# Mutating a nanobody against a Methanoregulaceae response regulator

A tryptophan, with its broad indole ring, is the most distinctive residue of this site on a two-component response regulator from Methanoregulaceae. It sits on a helix among aliphatic and positively charged side chains, with loops nearby.

Target sequence: MTKSILIVEDDPVISQLIAWRLKKLGYGVVGTAQTAEEAISRIRSGAPDLVLLDIVLEEGVDGTALGSQIRKEYHIPFIYLTAHSDDETLSRAIETGPSGFLLKPFKDEELKVAIEVALKQVPGV

Starting nanobody: QVQLVESGGGLVQAGGSLRLSCAASGSNSSLYYMGWYRQAPGKQRELVAAIEEDGSKGYGDFVKGRFTISRGNAKNTVYLQMNSLSVEDTAVYYCAAILFGRLSGETTYWGQGTQVTVSS

Computed backbone of the complex, before any changes:
Amino acid sequence: MTKSILIVEDDPVISQLIAWRLKKLGYGVVGTAQTAEEAISRIRSGAPDLVLLDIVLEEGVDGTALGSQIRKEYHIPFIYLTAHSDDETLSRAIETGPSGFLLKPFKDEELKVAIEVALKQVPGV
Amino acid sequence: QVQLVESGGGLVQAGGSLRLSCAASGSNSSLYYMGWYRQAPGKQRELVAAIEEDGSKGYGDFVKGRFTISRGNAKNTVYLQMNSLSVEDTAVYYCAAILFGRLSGETTYWGQGTQVTVSS
Repeated sequence: MTKSILIVEDDPVISQLIAWRLKKLGYGVVGTAQTAEEAISRIRSGAPDLVLLDIVLEEGVDGTALGSQIRKEYHIPFIYLTAHSDDETLSRAIETGPSGFLLKPFKDEELKVAIEVALKQVPGV
Repeated sequence: QVQLVESGGGLVQAGGSLRLSCAASGSNSSLYYMGWYRQAPGKQRELVAAIEEDGSKGYGDFVKGRFTISRGNAKNTVYLQMNSLSVEDTAVYYCAAILFGRLSGETTYWGQGTQVTVSS
């Protein structure tokens, strides 16, 4: 059973590299999305098992708003990816109910563990 | 500020080989990723090969074992050995690098590109 993952990251270099790492680790990749709109479209069409979500997206879009929507409307586990964030941003992120955080840059082992932990936290259980 | 300088492009006959080099300067720390992208006229820029900080490598599906990425001893230089070149490999090849700053997050840098032309 191959778990499928959506990557929400506005930098296509980084998102493509994450996709390659996920495939190397044995996961499927639904796709990548650079905006919240694209992410929702991919969630509806691809039904991913988990979302990797950059906490800060370009054009001032706050990834935590998307995280809240994923939690409340789609009930898919998601993990925030962050390079650096202030305390206010982290507090908002925590309140959206993520299944984990990964500080960029992260190792393959850290990525795999975070995903496996998140996937064991099935909603409703 | 990171600067990327590519070299090694040029004209080569089909079946031939080229070795591209990219040297990064202006950073005191190891770059997170370095890699090669290419863009043919009228096409989108596509990933050719990338190498992670730990030495792990990835290749685009079209490479099919013909290209090898490697990192130099200083870890701020990457090479792309291109073998068995075909006309479809004709493109501008760009070096890219990602640096993580402690306070600024991630930044992606691009070189200016080097032309690879494969003639039949």

Numbering runs sequentially along each chain and follows no antibody scheme. Target residues are labelled as such, and all others belong to the binder. Every structure and binding outcome here is a computational estimate, and none has been measured. Each mutant is built on and compared with the working design, the best so far.

## Mutant 1: E52Y and E106Q

E52 in CDR2 forms a salt bridge with target R21, and E106 in CDR3 forms one with target K104. Both also lie near target acids. Together, E52Y and E106Q are predicted to leave the binder about as sticky as before, and neither is kept.

Y52 rests against target L17 and R21, while Q106 hydrogen-bonds to target K104. Lost attraction and relieved repulsion may roughly cancel.

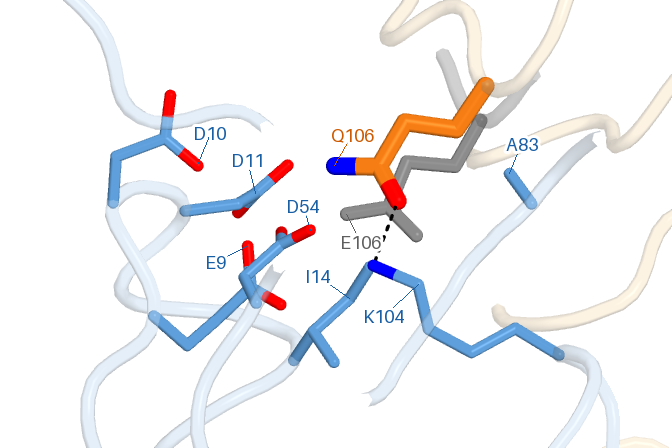
E106Q near target E9, I14 and K104, with the old side chain gray, the new one orange and target residues blue. Throughout, dashed lines are the polar contacts of just the one model drawn; the description keeps to bonds found in a majority of the models.

## Mutant 2: Y32M and Y33D

In CDR1, Y32 hydrogen-bonds to target R21 and touches target P105, while Y33 lies against target L17. With Y32M and Y33D, predicted engagement fades, so the starting design stays.

No reliable pose emerges to explain why. One possibility is that aspartate is costly to strip of water beside a leucine.

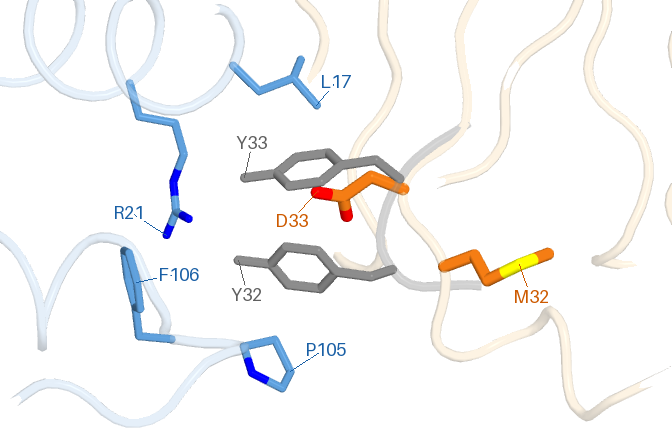
Y32M and Y33D laid onto the earlier design's pose, near target L17, R21 and P105.

## Mutant 3: S56D and G58H

In CDR2, S56 has no settled contact and G58 only grazes target W20. With S56D and G58H, predicted affinity goes up sharply, and this becomes the working design.

The binder shifts. D56 and the binder's D54 form salt bridges with target K24, while H58, Y33 and A50 gather against target W20. Covering the indole and pairing the lysine probably both help, though their contributions cannot be separated.

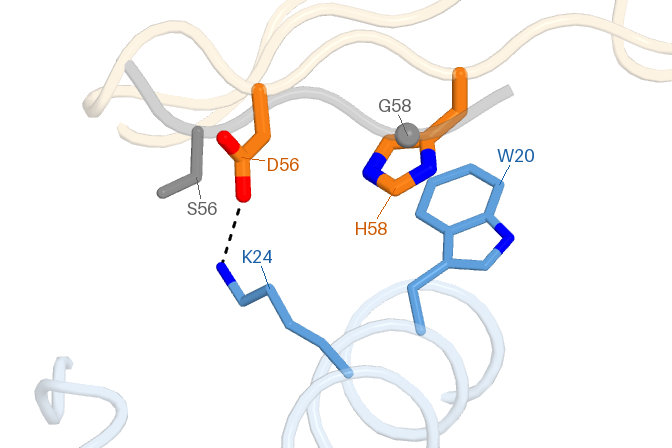
S56D and G58H with target W20 and K24.

## Mutant 4: E52R and H58G

E52 touches target L17 and pairs with target R21, and H58 lies on target W20. The mutant carrying E52R and H58G is expected to bind more loosely and is dropped.

In an altered pose, R52 pairs with target D108 but approaches the positive target R21, and G58 scarcely reaches the tryptophan. Repulsion, lost packing or both could be responsible.

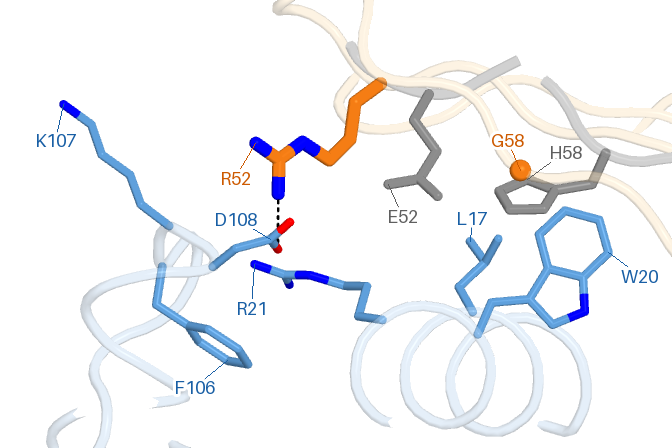
E52R and H58G with target W20, R21 and D108.

## Mutant 5: D56W and H58L

D56W replaces the acid paired with target K24, and H58L replaces the ring on target W20. The computed verdict is far worse, so the working design stands.

The binder moves, setting W56 against target K24 and L58 against target L17 and W20. The binder's D54 also loses its salt bridge, and Y33 and A50 leave the tryptophan. Hydrophobic bulk seems a poor substitute for the earlier arrangement.

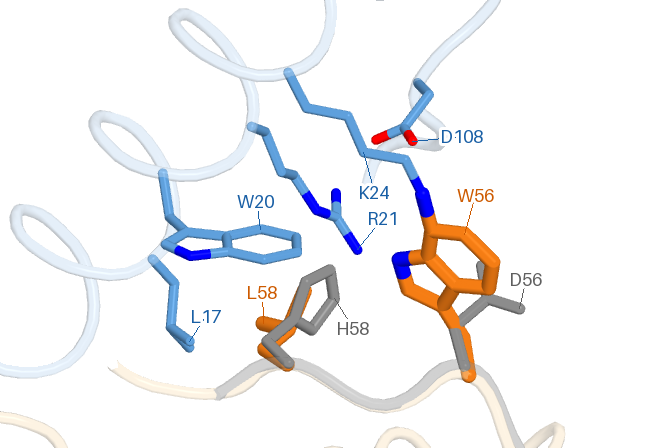
D56W and H58L near target L17, W20 and K24, with the old binder laid onto the new pose.

## Mutant 6: H58Y and I98F

H58 contacts target W20, while I98 in CDR3 nestles against target V13 and I14. With H58Y and I98F, modelled binding is severely impaired, and both are discarded.

In a shifted pose, Y58 meets target L17, R21 and K24 and hydrogen-bonds to target D108. Positions 33, 50 and 58 all lose target W20, and F98 keeps only target I14. The larger side chains may not fit the earlier orientation.

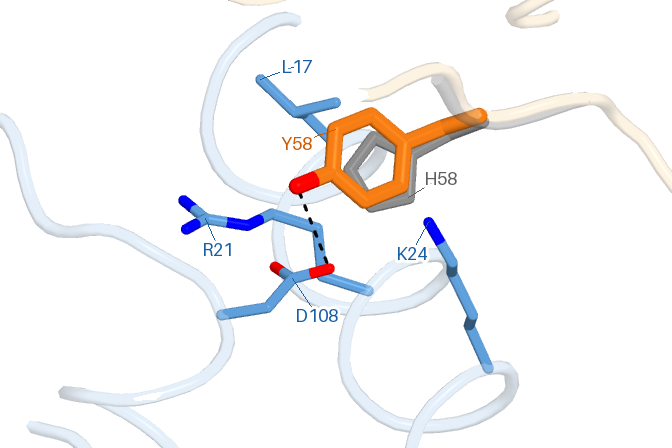
H58Y near target L17, R21, K24 and D108, with the old binder laid onto the new pose.

## Mutant 7: H58P and E106S

H58P removes the ring against target W20, and E106S removes the acid that touches target I14 and pairs with target K104. The mutations are predicted to make the binder much less sticky and are not kept.

The mutant cannot be placed with confidence. It may suffer from losing contacts at both ends of the site, and proline could also distort the backbone.

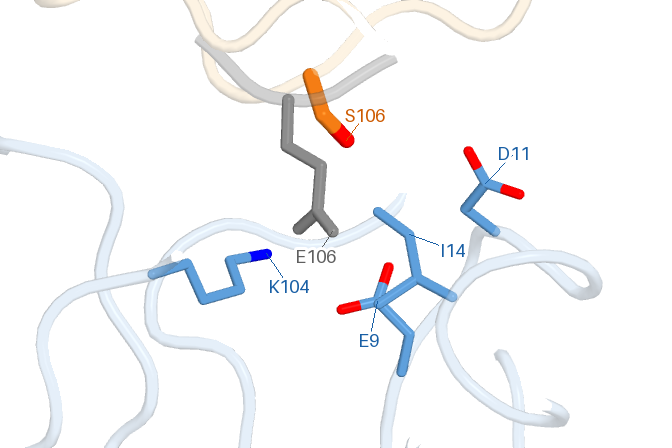
E106S with target E9, D11, I14 and K104.

## Mutant 8: Y33V and F100V

Y33 spans target V13, L17 and W20, and F100 in CDR3 rests on target P105. With valine at both positions, predicted engagement weakens, and the working design is retained.

V33 reaches only target L17, V100 still meets target P105, and E52 loses its bridge to target R21. Valine may be too short at one or both positions.

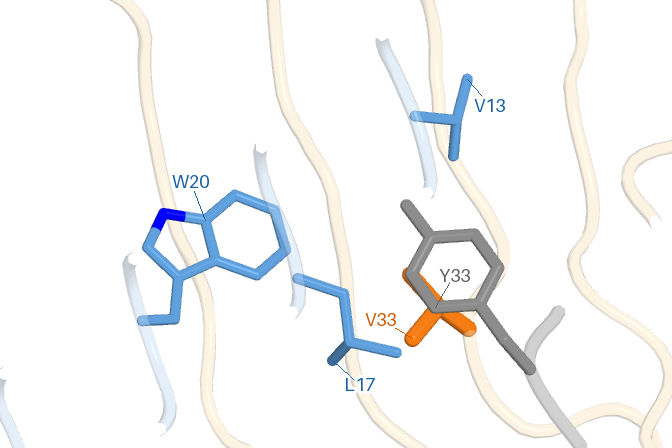
Y33V with target V13, L17 and W20.

## Mutant 9: Y33F and T108S

Y33F removes the hydroxyl from the ring against target V13, L17 and W20. T108S trims a CDR3 residue that hydrogen-bonds to target D11 and touches target V13. Predicted affinity goes down, and the pair is dropped.

F33 loses target L17, while S108 keeps both partners and adds a backbone hydrogen bond to target D11. The lost leucine contact may matter, but neither mutation is tested alone.

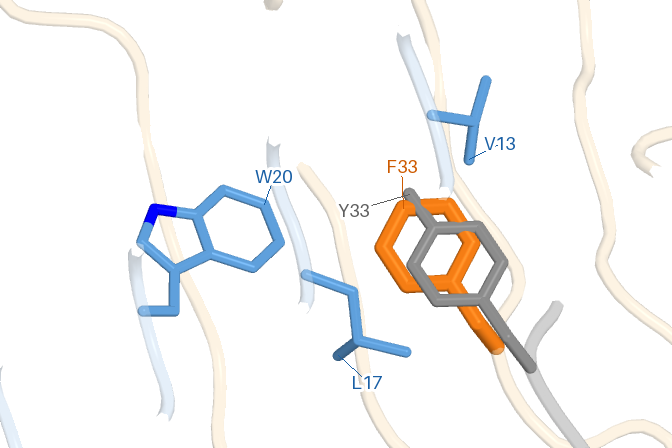
Y33F with target V13, L17 and W20.

## Mutant 10: Y32L and Y33L

Y32 now lies against target L17 and P105, and Y33 against target V13, L17 and W20. With leucine at both, the mutant is expected to bind more tightly and becomes the working design.

L32 merely brushes target L17, while L33 holds target L17 and W20. I98 gains target L17, and E52 switches its salt bridge from target R21 to target K24. Smaller side chains may let their neighbours settle against the helix.

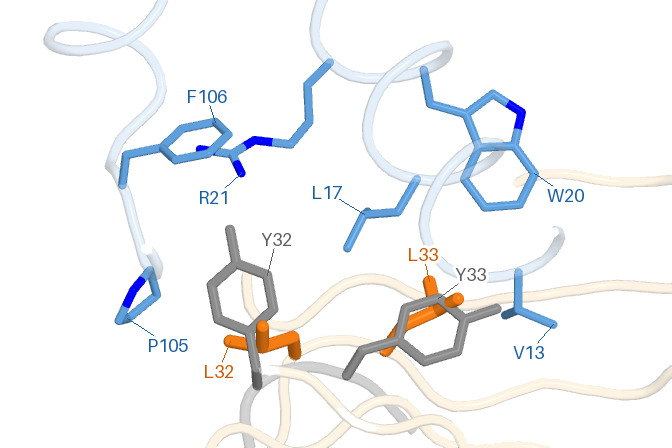
Y32L and Y33L with target L17, W20, R21 and P105.

## Mutant 11: L32I and L33I

L32 skims target L17, and L33 sits against target L17 and W20. With both changed to isoleucine, the prediction is far worse, so the leucines stay.

I32 has no stable contact, and I33 keeps only target W20. I98 loses target L17, and E52 loses target K24. Isoleucine matches leucine in size but branches nearer the backbone, which suggests that shape matters here.

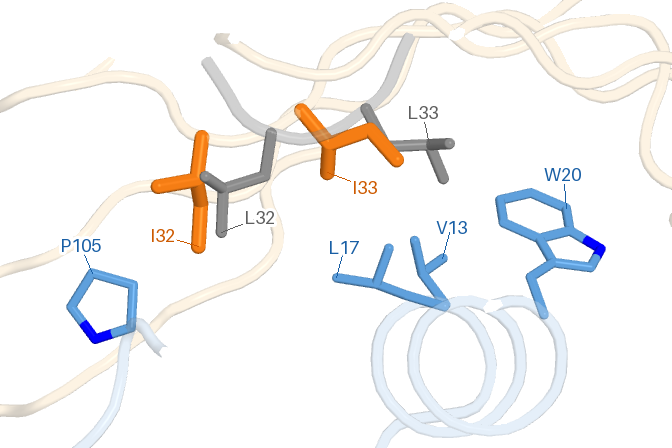
L32I and L33I with target V13, L17, W20 and P105.

## Mutant 12: L103R and E106D

L103 in CDR3 has no lasting contact, and E106 pairs with target K104. With L103R and E106D, modelled binding is essentially unchanged, and neither is adopted.

R103 grazes target H84, while D106 keeps the salt bridge and touches target I14. F100 gains target A83, but L33 loses target L17 and E52 loses target K24, perhaps an even trade.

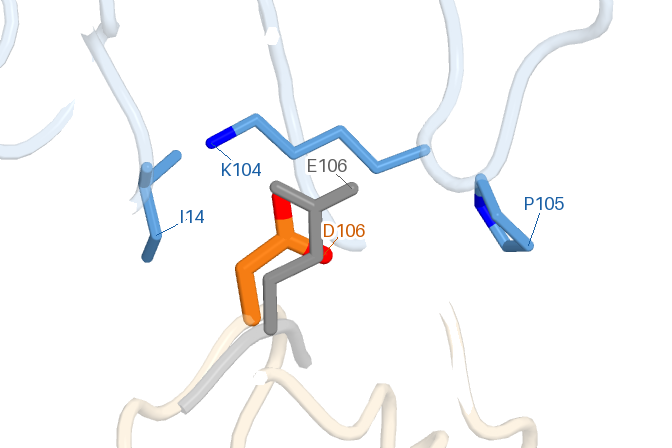
E106D with target I14, K104 and P105.

## Mutant 13: S29G and E106D

S29G alters a CDR1 residue with no steady partner, and E106D shortens the acid paired with target K104. The binder is predicted to be about as sticky as before, so the working design stays.

G29 finds no partner either. D106 again meets target I14 and K104, and the same L33 and E52 contacts disappear. Either acid appears able to serve the lysine.

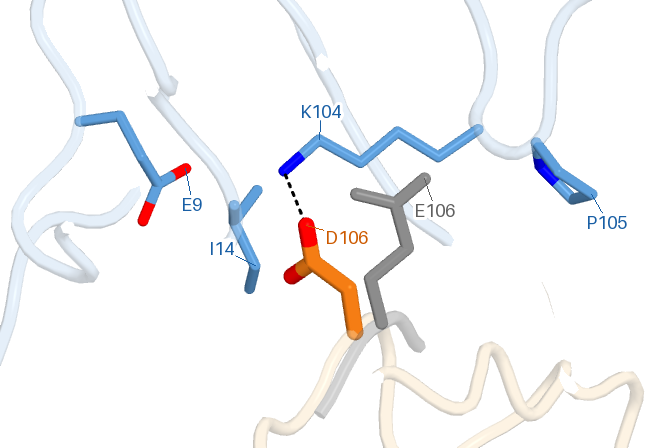
E106D with target E9, I14, K104 and P105.

## Mutant 14: E52Y and F100L

E52 touches target L17 and pairs with target K24, while F100 covers target K104 and P105. With E52Y and F100L, predicted engagement falls steeply, and the mutant is set aside.

Y52 lies against target W20 and R21, while L33, L47 and A50 all lose the tryptophan. L100 retains only target P105. Tyrosine may displace useful packing that was less developed in mutant 1, although F100L could also explain the drop.

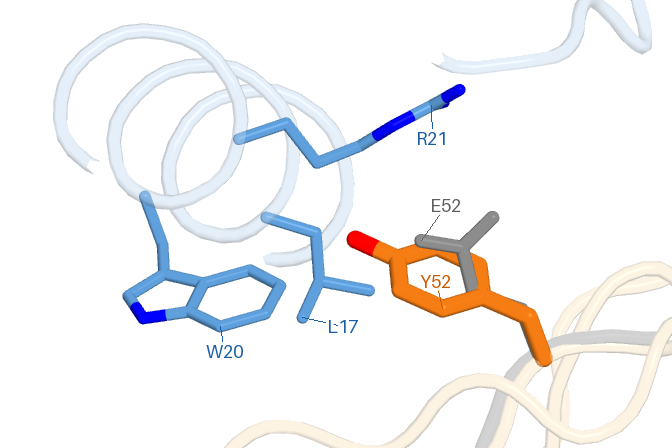
E52Y near target L17, W20 and R21, with the old binder laid onto the new pose.

## Mutant 15: S30I and T107R

S30 in CDR1 makes no consistent contact, and T107 in CDR3 just reaches target I14. With S30I and T107R, predicted affinity goes up, and both join the working design.

I30 brushes target P105, R107 still only grazes target I14, and E106 now lies near the like-charged target E9. These contacts do not explain the gain.

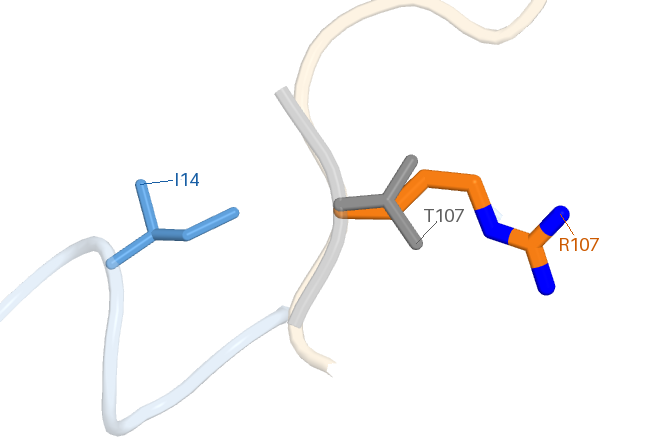
T107R with target I14.

## Mutant 16: L32Y and H58G

L32 lightly touches target L17 and P105, and H58 rests on target W20. With L32Y and H58G restoring the starting residues, the mutant is expected to bind far more loosely and is not kept.

Y32 meets target P105 and hydrogen-bonds to target R21 and the backbone of target F106. The binder shifts, G58 hardly touches target W20, and L33 and A50 lose it. The new hydrogen bonds apparently cannot repay uncovering the indole.

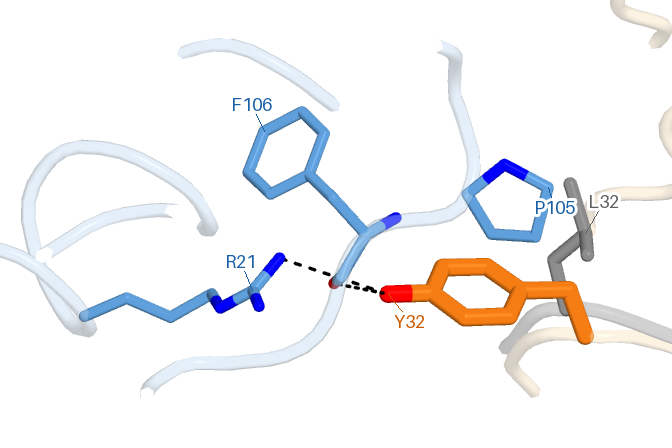
L32Y near target R21, P105 and F106, with the old binder laid onto the new pose.

## Mutant 17: L32Y and F100V

L32Y again replaces the leucine skimming target L17 and P105, while F100V removes the ring against target A83, K104 and P105. The computed verdict is far worse, and the working design holds.

Y32 makes the same hydrogen bonds as in mutant 16 and contacts target L17 and P105. V100 reaches only target P105. Reduced loop coverage is a plausible cause, but tyrosine, common to both mutants, may carry its own cost.

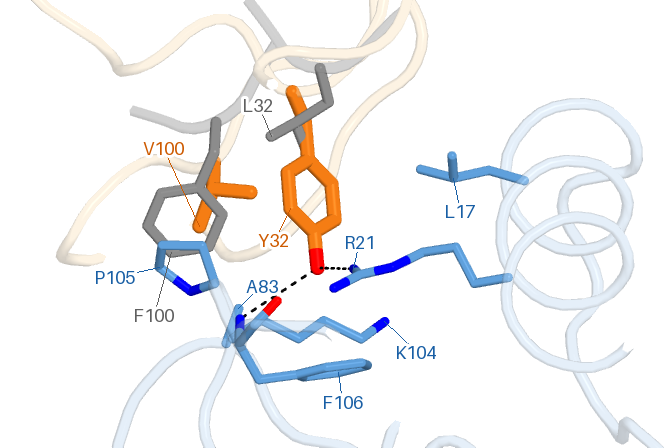
L32Y and F100V with target L17, R21, A83, K104 and P105.

## Mutant 18: L103R and E106D

L103R and E106D return, now alongside I30 and R107. L103 has no regular partner, while E106 touches target I14 and pairs with target K104 near target E9. Modelled binding is about the same, and the mutations are left out.

R103 makes no steady contact, and D106 keeps both partners without crowding target E9. Relieving that repulsion seems to matter little.

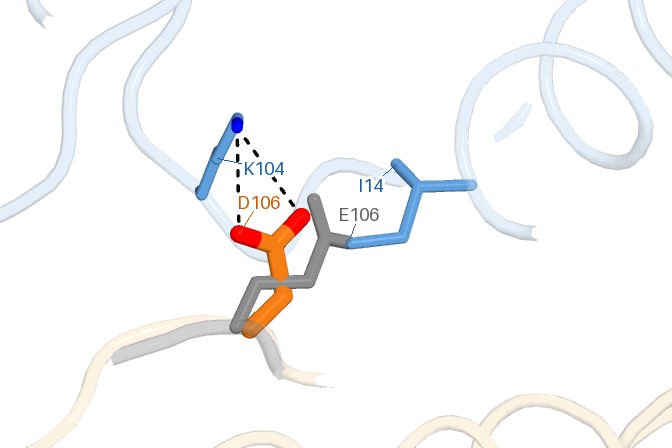
E106D with target I14 and K104.

## The resulting design

The best design overall is mutant 15, which carries S30I, Y32L, Y33L, S56D, G58H and T107R. Its predicted binding is far better than that of the starting nanobody, and its interface is modelled with confidence.

Final sequence: QVQLVESGGGLVQAGGSLRLSCAASGSNSILLLMGWYRQAPGKQRELVAAIEEDGDKHYGDFVKGRFTISRGNAKNTVYLQMNSLSVEDTAVYYCAAILFGRLSGERTYWGQGTQVTVSS

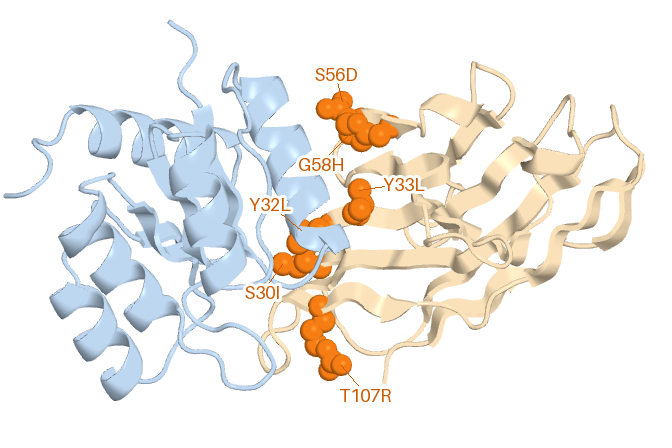
The whole final complex, with the target pale blue, the binder pale orange and side chains that differ from the start as orange spheres.

## What this target wants from a binder

Because every mutant changes a pair of residues, preferences at single positions are inferences. The predictions favor surrounding target W20 with L33, L47, A50 and H58, and offering target K24 acids at positions 52, 54 and 56. Every mutant that replaces H58, whether with glycine, leucine, tyrosine or proline, fares worse.

Along the rest of the helix, they favor hydrophobic side chains: I98 against target V13, I14 and L17, with framework Y37 and W110 also on target V13. At the loops, they favor an aromatic ring at position 100 across target A83, K104 and P105, while T108 supplies a hydrogen bond to target D11. Position 106 appears to accept glutamate, aspartate or glutamine as a partner for target K104. I30 and R107 are favored together, for reasons that remain unclear.

In CDR1, the predictions prefer leucines at positions 32 and 33 to tyrosines or isoleucines. They argue against β-branched residues at position 33, against shrinking F100, and especially against new contacts that come at the expense of packing around target W20.